# Side chains at a strand-paired interface: a minibinder for a DUF1883 protein

The surface covered by this binder lies along two strands of the target, a DUF1883 domain-containing protein. One strand comes from near the N-terminus and the other, with its adjoining loops, from near the C-terminus. Both present backbone hydrogen-bonding groups and a mixture of charged, polar and hydrophobic side chains.

Target sequence: MSVIRTRLKLFGGDTVVVHCSEKCNIHLMCETQPHNGQMTVGFGEILGVSDTDTAYLGVPYSGFWSVIIDAKSDSPEHSVRYLPA

Starting binder, 94 residues: GEIEIDEDGNTVVHETSEYIDLKGNTYTIIEELIISPDGNPIAFVVTVTDSNGNVVFDAETEFPAKTSVKAIAYIFEDENGNTTYIVKIKFSAQ

Here is the predicted structure of the unmutated complex.
């Protein structure tokens, strides 16, 4: 089991494409917390695809985002491709 | 690549390369493989700058300590002339 985190500076409208050598759970999480009187633990928005080897993730707003790849094996091969809008 | 030891005792292996796109624009790609004091890779950091020094891509990948990692960053132009940035990482089986 491997959990891999890639931190990226992204802008709203950007796309991130993730490929994995195996089916995994893939999430995109915002690091910046909204300051509207409530705190969420380490993230403001989570986008995700379960049990997939490929994910196309649309970035909803600008900020620092983390791509989380949760793989069952210890030896996944993966790529993260950044497509600026 | 160049090697240095950071303040936490990690070994940082630096690689620098250049990419020239179809229009002649130059990019500098800086790759850093971070290796724990135990000798295990734990992170791969990529910075891409254009010829003006602007950071156009910045990716910090952290993973559980591995015995061996093969990692590369590169720039790809598609058929429509769009520039994209890729980080590809392969871990060895344990």
């Amino acid at each position: 089991m491997s959990v891999i985190r890639t931190r990226l500076k992204l802008f709203g409208g950007d796309t991130v494409v993730v490929h994995c050598s195996e089916k995994c759970n893939i999430h995109l999480m915002c690091e910046t917390q909204p300051h509207n009187g409530q705190m969420t633990v380490g993230f403001g928005e989570i986008l995700g695809v379960s049990d997939t080897d490929t994910a196309y993730l649309g970035v909803p707003y600008s900020g620092f985002w983390s791509v989380i790849i949760d793989a069952k094996s210890d030896s996944p091969e993966h790529s993260v491709r950044y497509l600026p809008a | 690549g160049e090697i240095e030891i950071d303040e936490d005792g990690n070994t940082v292996v630096h690689e620098t390369s250049e990419y020239i796109d179809l229009k002649g624009n130059t990019y500098t790609i800086i790759e850093e493989l971070i290796i724990s004091p135990d000798g295990n890779p734990i992170a791969f950091v990529v910075t891409v700058t254009d010829s003006n020094g602007n950071v156009v891509f910045d990716a910090e990948t952290e993973f559980p300590a591995k015995t061996s990692v093969k990692a590369i960053a590169y720039i790809f132009e598609d058929e429509n002339g769009n520039t994209t940035y890729i980080v590809k990482i392969k871990f060895s089986a344990q």

The binder's fifth strand pairs with the target around Arg5 and Arg7, and its seventh strand pairs with target His78, Val80 and Tyr82. All structures and outcomes here are predicted rather than measured, and real binding may differ. Each design is made from, and compared with, the best one so far, called the template.

## 1. Thr84Tyr + Ser92Arg

On the binder's seventh strand, Thr84 rests against target Arg81 and Leu83, while Ser92 only grazes target Asp74 and Ser75. Applied together, these mutations yield a much looser predicted binder, and the template stays.

No reliable bound arrangement emerges. Tyrosine may be too bulky here, but the effects of the two mutations cannot be separated.

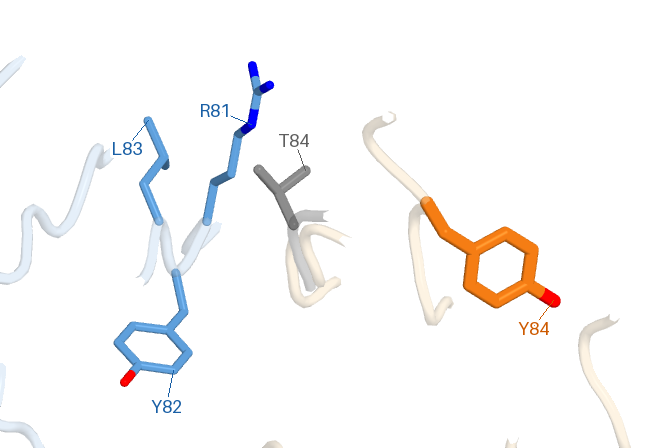
Thr84Tyr laid onto the template's pose, with the old side chain gray, the new one orange, and target Arg81, Tyr82 and Leu83 blue. Dashes in these pictures mark polar contacts in a single prediction; the text counts only contacts that most of the models share.

## 2. Thr84Glu

The same binder threonine, lying against target Arg81 and Leu83, now becomes acidic. For Thr84Glu, predicted affinity rises, and this design becomes the template.

Glu84 keeps the contact with Leu83 and forms a salt bridge with Arg81. The likely benefit is a negative charge placed within reach of the arginine's positive guanidinium group.

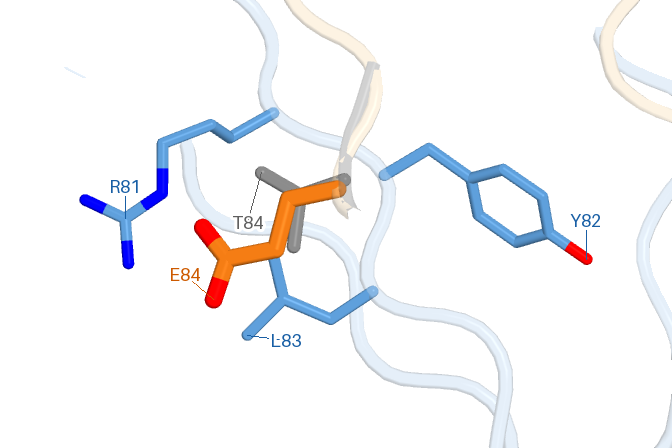
Thr84Glu beside target Arg81, Tyr82 and Leu83.

## 3. Glu84Gln

Binder Glu84, which pairs with target Arg81 and touches Leu83, is exchanged for its neutral amide. Compared with the template, Glu84Gln produces looser predicted binding, so glutamate stays.

Gln84 touches both target residues and hydrogen-bonds to Arg81, but the salt bridge is gone. Since the two side chains are nearly the same shape, the comparison points to charge as the useful property.

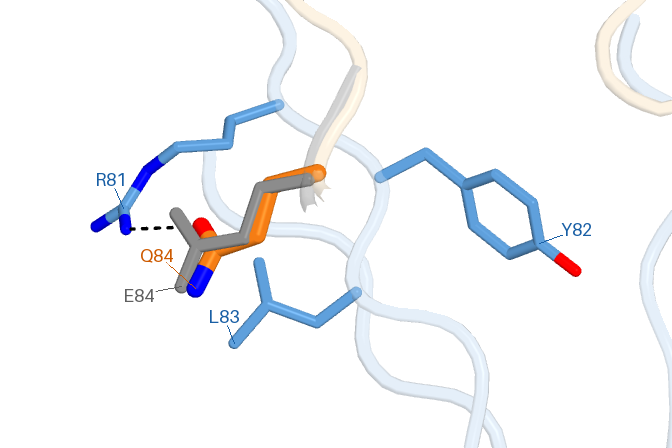
Glu84Gln beside target Arg81, Tyr82 and Leu83.

## 4. Tyr85Leu

Next along the seventh strand, binder Tyr85 pairs its backbone with target Tyr82 and nestles against that residue and target Pro84. Tyr85Leu yields a far looser binder in the prediction and is dropped.

The complex can no longer be modelled with confidence. Leucine is hydrophobic, but its shorter, branched side chain probably cannot reproduce the fit of tyrosine.

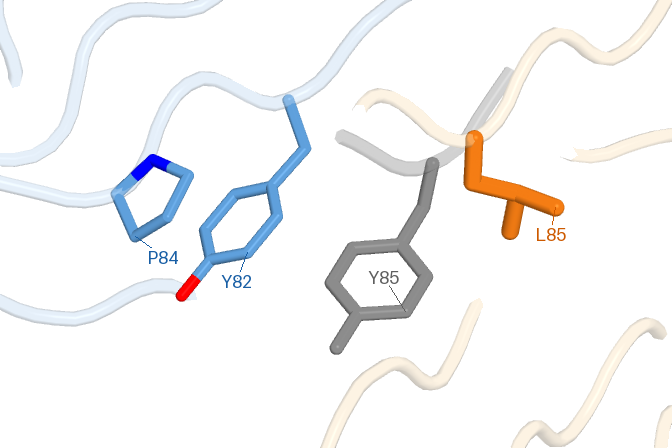
Tyr85Leu with target Tyr82 and Pro84.

## 5. Phe63Tyr + Lys90Arg

Binder Phe63, on the fifth strand, brushes target Val3 and Ile4, and binder Lys90, on the seventh, leans on target Glu77. For this variant, computed affinity falls sharply, and neither mutation is kept.

Tyr63 remains a marginal contact, while Arg90 stays against Glu77 and even adds a salt bridge to it. These contacts do not explain the loss.

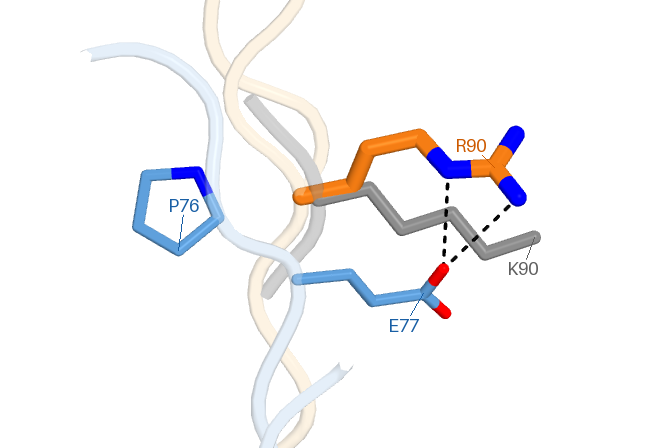
Lys90Arg with target Pro76 and Glu77.

## 6. Phe76Glu

Binder Phe76 sits on the sixth strand and has no consistent contact with the target. Phe76Glu produces tighter predicted binding and is carried forward.

Glu76 forms a salt bridge with target Arg81, and binder Glu84 now packs against that arginine as well as pairing with its charge. A guanidinium group can engage several carboxylates, which plausibly lets a position outside the paired strands join the interface.

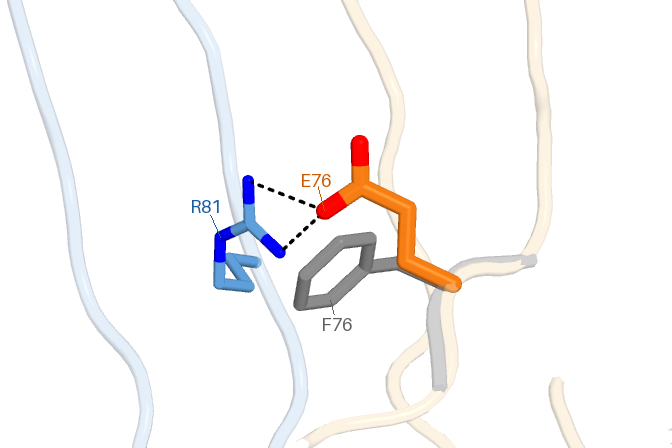
Phe76Glu with target Arg81.

## 7. Tyr85Phe

This mutation removes only the hydroxyl from binder Tyr85, which lies against target Tyr82 and Pro84. Tyr85Phe is predicted to yield a looser binder, so tyrosine remains.

Phe85 preserves the packing and backbone pairing. Elsewhere, binder Pro64 meets target Ile4, binder Lys66 loses its hydrogen bond to target Ser2, and binder Lys88 no longer packs against target Glu77. The loss is milder than with leucine, suggesting that both ring and hydroxyl contribute, although no target contact accounts for the hydroxyl's role.

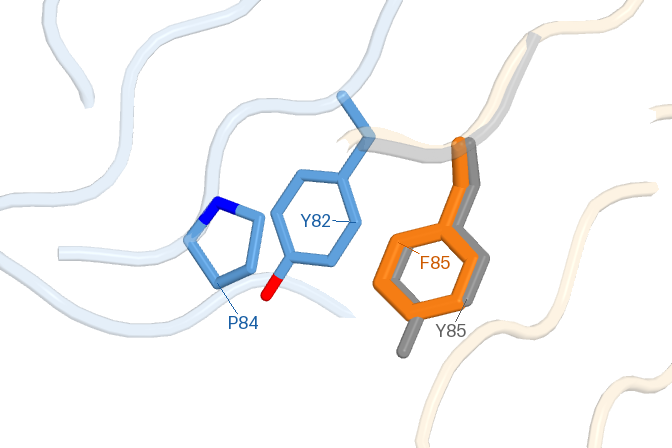
Tyr85Phe with target Tyr82 and Pro84.

## 8. Phe91Ile + Ala93Pro

Near the end of the seventh strand, binder Phe91 touches target Ile4, Ser75, Pro76 and His78, while binder Ala93 just reaches Ser75. For this variant, predicted affinity rises, and both mutations enter the template.

Ile91 contacts target Ile4 and Pro76 and gains a backbone hydrogen bond to the latter, while Pro93 settles against target Asp74. Binder Asp58 gains backbone pairing with target Lys9, although binder Lys66 loses its hydrogen bonds to target Ser2 and Asp74. Longer strand pairing may outweigh those losses, but neither mutation can be credited alone.

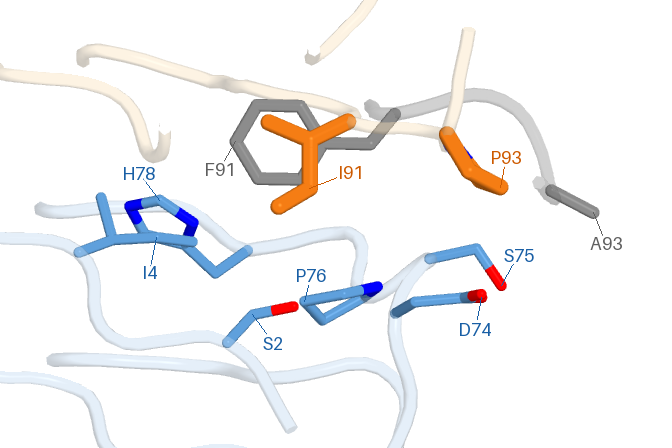
Phe91Ile + Ala93Pro among target Ser2, Ile4, Asp74, Ser75, Pro76 and His78.

## 9. Phe57Asn

Binder Phe57, on the fifth strand, lies against target Leu8 and Tyr82, spanning both target strands. Phe57Asn produces much looser modelled binding and is discarded.

The binder has no dependable placement on the target. A small polar amide is probably unable to cover the hydrophobic patch that the phenyl ring occupies.

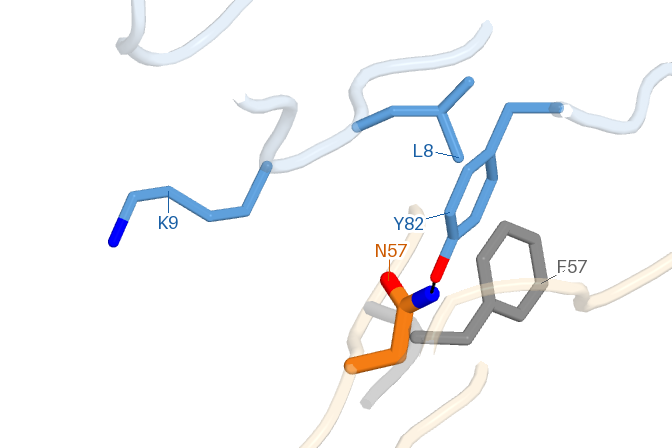
Phe57Asn with target Leu8, Lys9 and Tyr82.

## 10. Lys90Arg

Binder Lys90, resting on target Glu77, now changes by itself. Lys90Arg yields a binder predicted to be about equivalent to the template, which stays.

Arg90 touches Glu77 without a salt bridge, and binder Lys88 loses its own bridge to that residue. This result casts suspicion on Phe63Tyr, or on the combination, in design 5, although the template has changed since then.

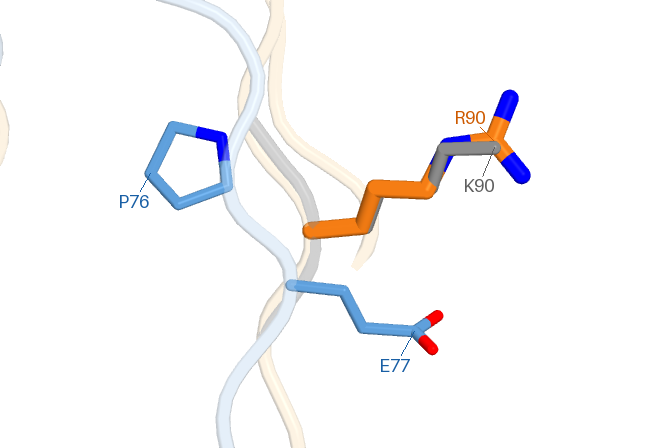
Lys90Arg beside target Pro76 and Glu77.

## 11. Ile89Tyr

On the seventh strand, binder Ile89 packs against target His78 and pairs with its backbone. For Ile89Tyr, expected affinity stays roughly level, and isoleucine is retained.

Tyr89 keeps those interactions and reaches target Ile4, as does binder Pro64. There seems to be room for a ring, but the added contact brings no clear advantage.

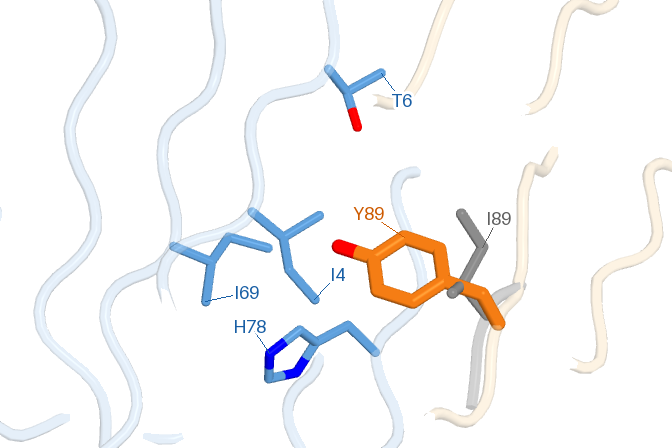
Ile89Tyr among target Ile4, Thr6, Ile69 and His78.

## 12. Val87Gln

Binder Val87, midway along the seventh strand, meets target Val80 through backbone hydrogen bonding. Val87Gln produces essentially equivalent predicted binding, leaving the template unchanged.

Gln87 pairs in the same way. The mutation is probably tolerated because either residue supplies the necessary main-chain groups.

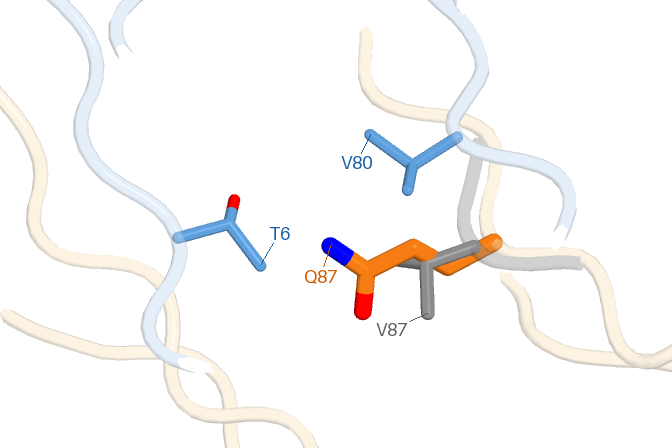
Val87Gln with target Thr6 and Val80.

## 13. Ala59Ser

Binder Ala59, on the fifth strand, makes only glancing contact with target Thr6, Arg7 and Leu8. Ala59Ser yields a binder of about the same computed affinity and is not adopted.

Ser59 touches those residues just as lightly. Its hydroxyl apparently fits without finding a useful partner on the target.

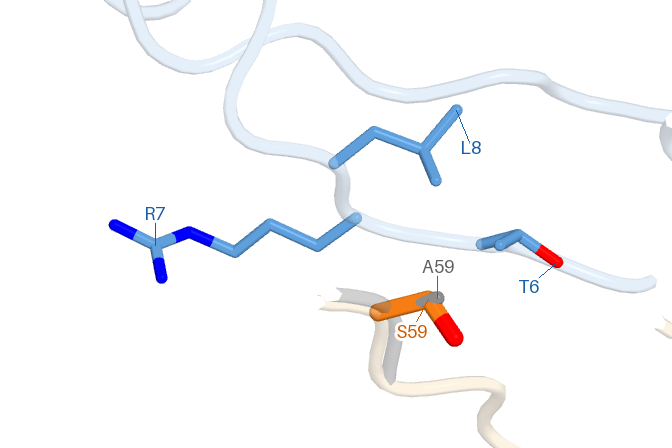
Ala59Ser with target Thr6, Arg7 and Leu8.

## 14. Phe57Asp + Pro93Val

Binder Phe57 covers target Leu8 and Tyr82, and binder Pro93 sits against target Asp74. For this variant, predicted affinity falls steeply, and the template stands.

No trustworthy complex is obtained. Given the result with asparagine, replacing the ring with a charge on a hydrophobic patch is the likelier cause, but Pro93Val may also contribute.

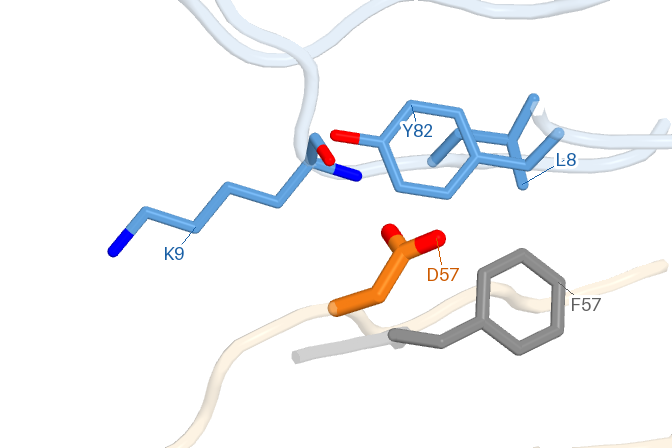
Phe57Asp laid onto the template's pose, with target Leu8, Lys9 and Tyr82.

## 15. Thr61Gly

Binder Thr61 hydrogen-bonds to target Thr6 from within the paired stretch of the fifth strand. Thr61Gly produces far looser predicted binding, so threonine stays.

The bound geometry becomes uncertain. Glycine removes the hydroxyl and also replaces a strand-favoring, β-branched residue with a very flexible one. Either change could undermine the pairing.

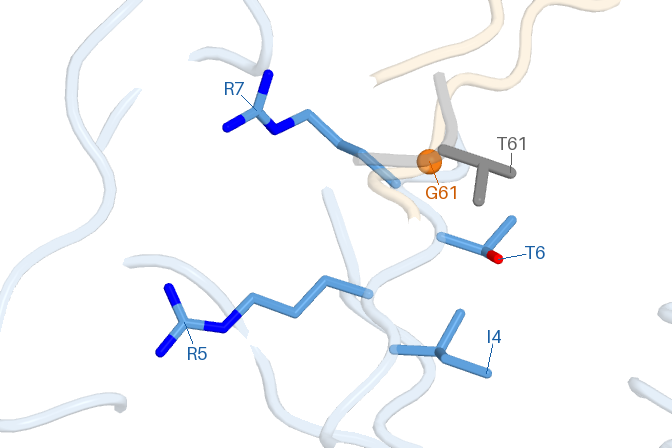
Thr61Gly alongside target Ile4, Arg5, Thr6 and Arg7.

## 16. Glu60Asp

The neighboring binder residue, Glu60, pairs its backbone with target Arg7. Glu60Asp yields a binder expected to roughly match the template and is not carried forward.

Asp60 maintains that pairing, while binder Asp58 loses its backbone bond to target Lys9. Neither the length of this acidic side chain nor that outlying bond appears decisive.

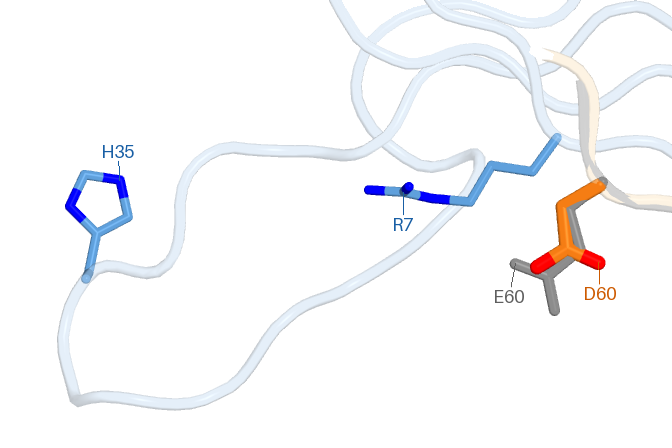
Glu60Asp with target Arg7 and His35.

## 17. Ile91Gln

Binder Ile91 touches target Ile4 and Pro76 and hydrogen-bonds to the proline's backbone. For Ile91Gln, modelled affinity stays about level, and the template is kept.

Gln91 retains these contacts and adds a hydrogen bond to target Ser2, while binder Pro64 meets target Ile4. The new bond may only repay the cost of taking a polar amide out of water.

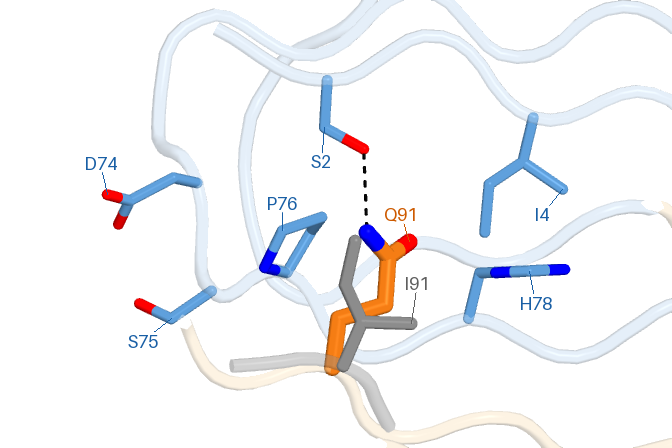
Ile91Gln among target Ser2, Ile4, Asp74, Ser75, Pro76 and His78.

## What this target wants from a binder

The best overall is design 8, which carries Phe76Glu + Thr84Glu + Phe91Ile + Ala93Pro and is predicted to bind far better than the starting binder.

Final sequence: GEIEIDEDGNTVVHETSEYIDLKGNTYTIIEELIISPDGNPIAFVVTVTDSNGNVVFDAETEFPAKTSVKAIAYIEEDENGNTEYIVKIKISPQ

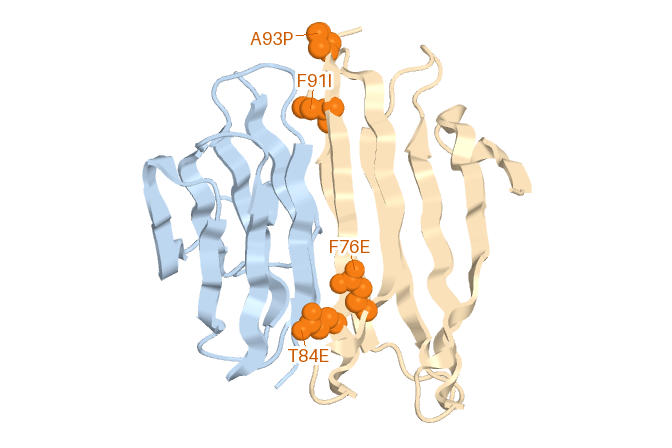
The whole final complex, with the target pale blue, the binder pale orange, and side chains that differ from the start as orange spheres.

The predictions favor backbone pairing along both target strands. Binder positions 58, 60 and 62 pair with target Lys9, Arg7 and Arg5, and positions 85, 87, 89 and 91 with target Tyr82, Val80, His78 and Pro76.

On this framework, they favor phenylalanine at binder position 57 over target Leu8 and Tyr82, tyrosine at 85 against target Tyr82 and Pro84, and threonine at 61 beside target Thr6. Target Arg81 is best served by glutamates at binder positions 76 and 84. Binder Ile91 and Pro93 are favored as a pair, though glutamine does about as well at 91. Binder Glu62 and Lys88 form salt bridges with target Arg5 and Glu77, respectively, but neither position is varied.

The predictions argue against small polar residues at binder position 57, glycine at 61, a neutral residue at 84, and leucine or even phenylalanine at 85. The single mutations tried at 59, 60, 87, 89 and 90 change little, and an added contact alone is no assurance of tighter predicted binding.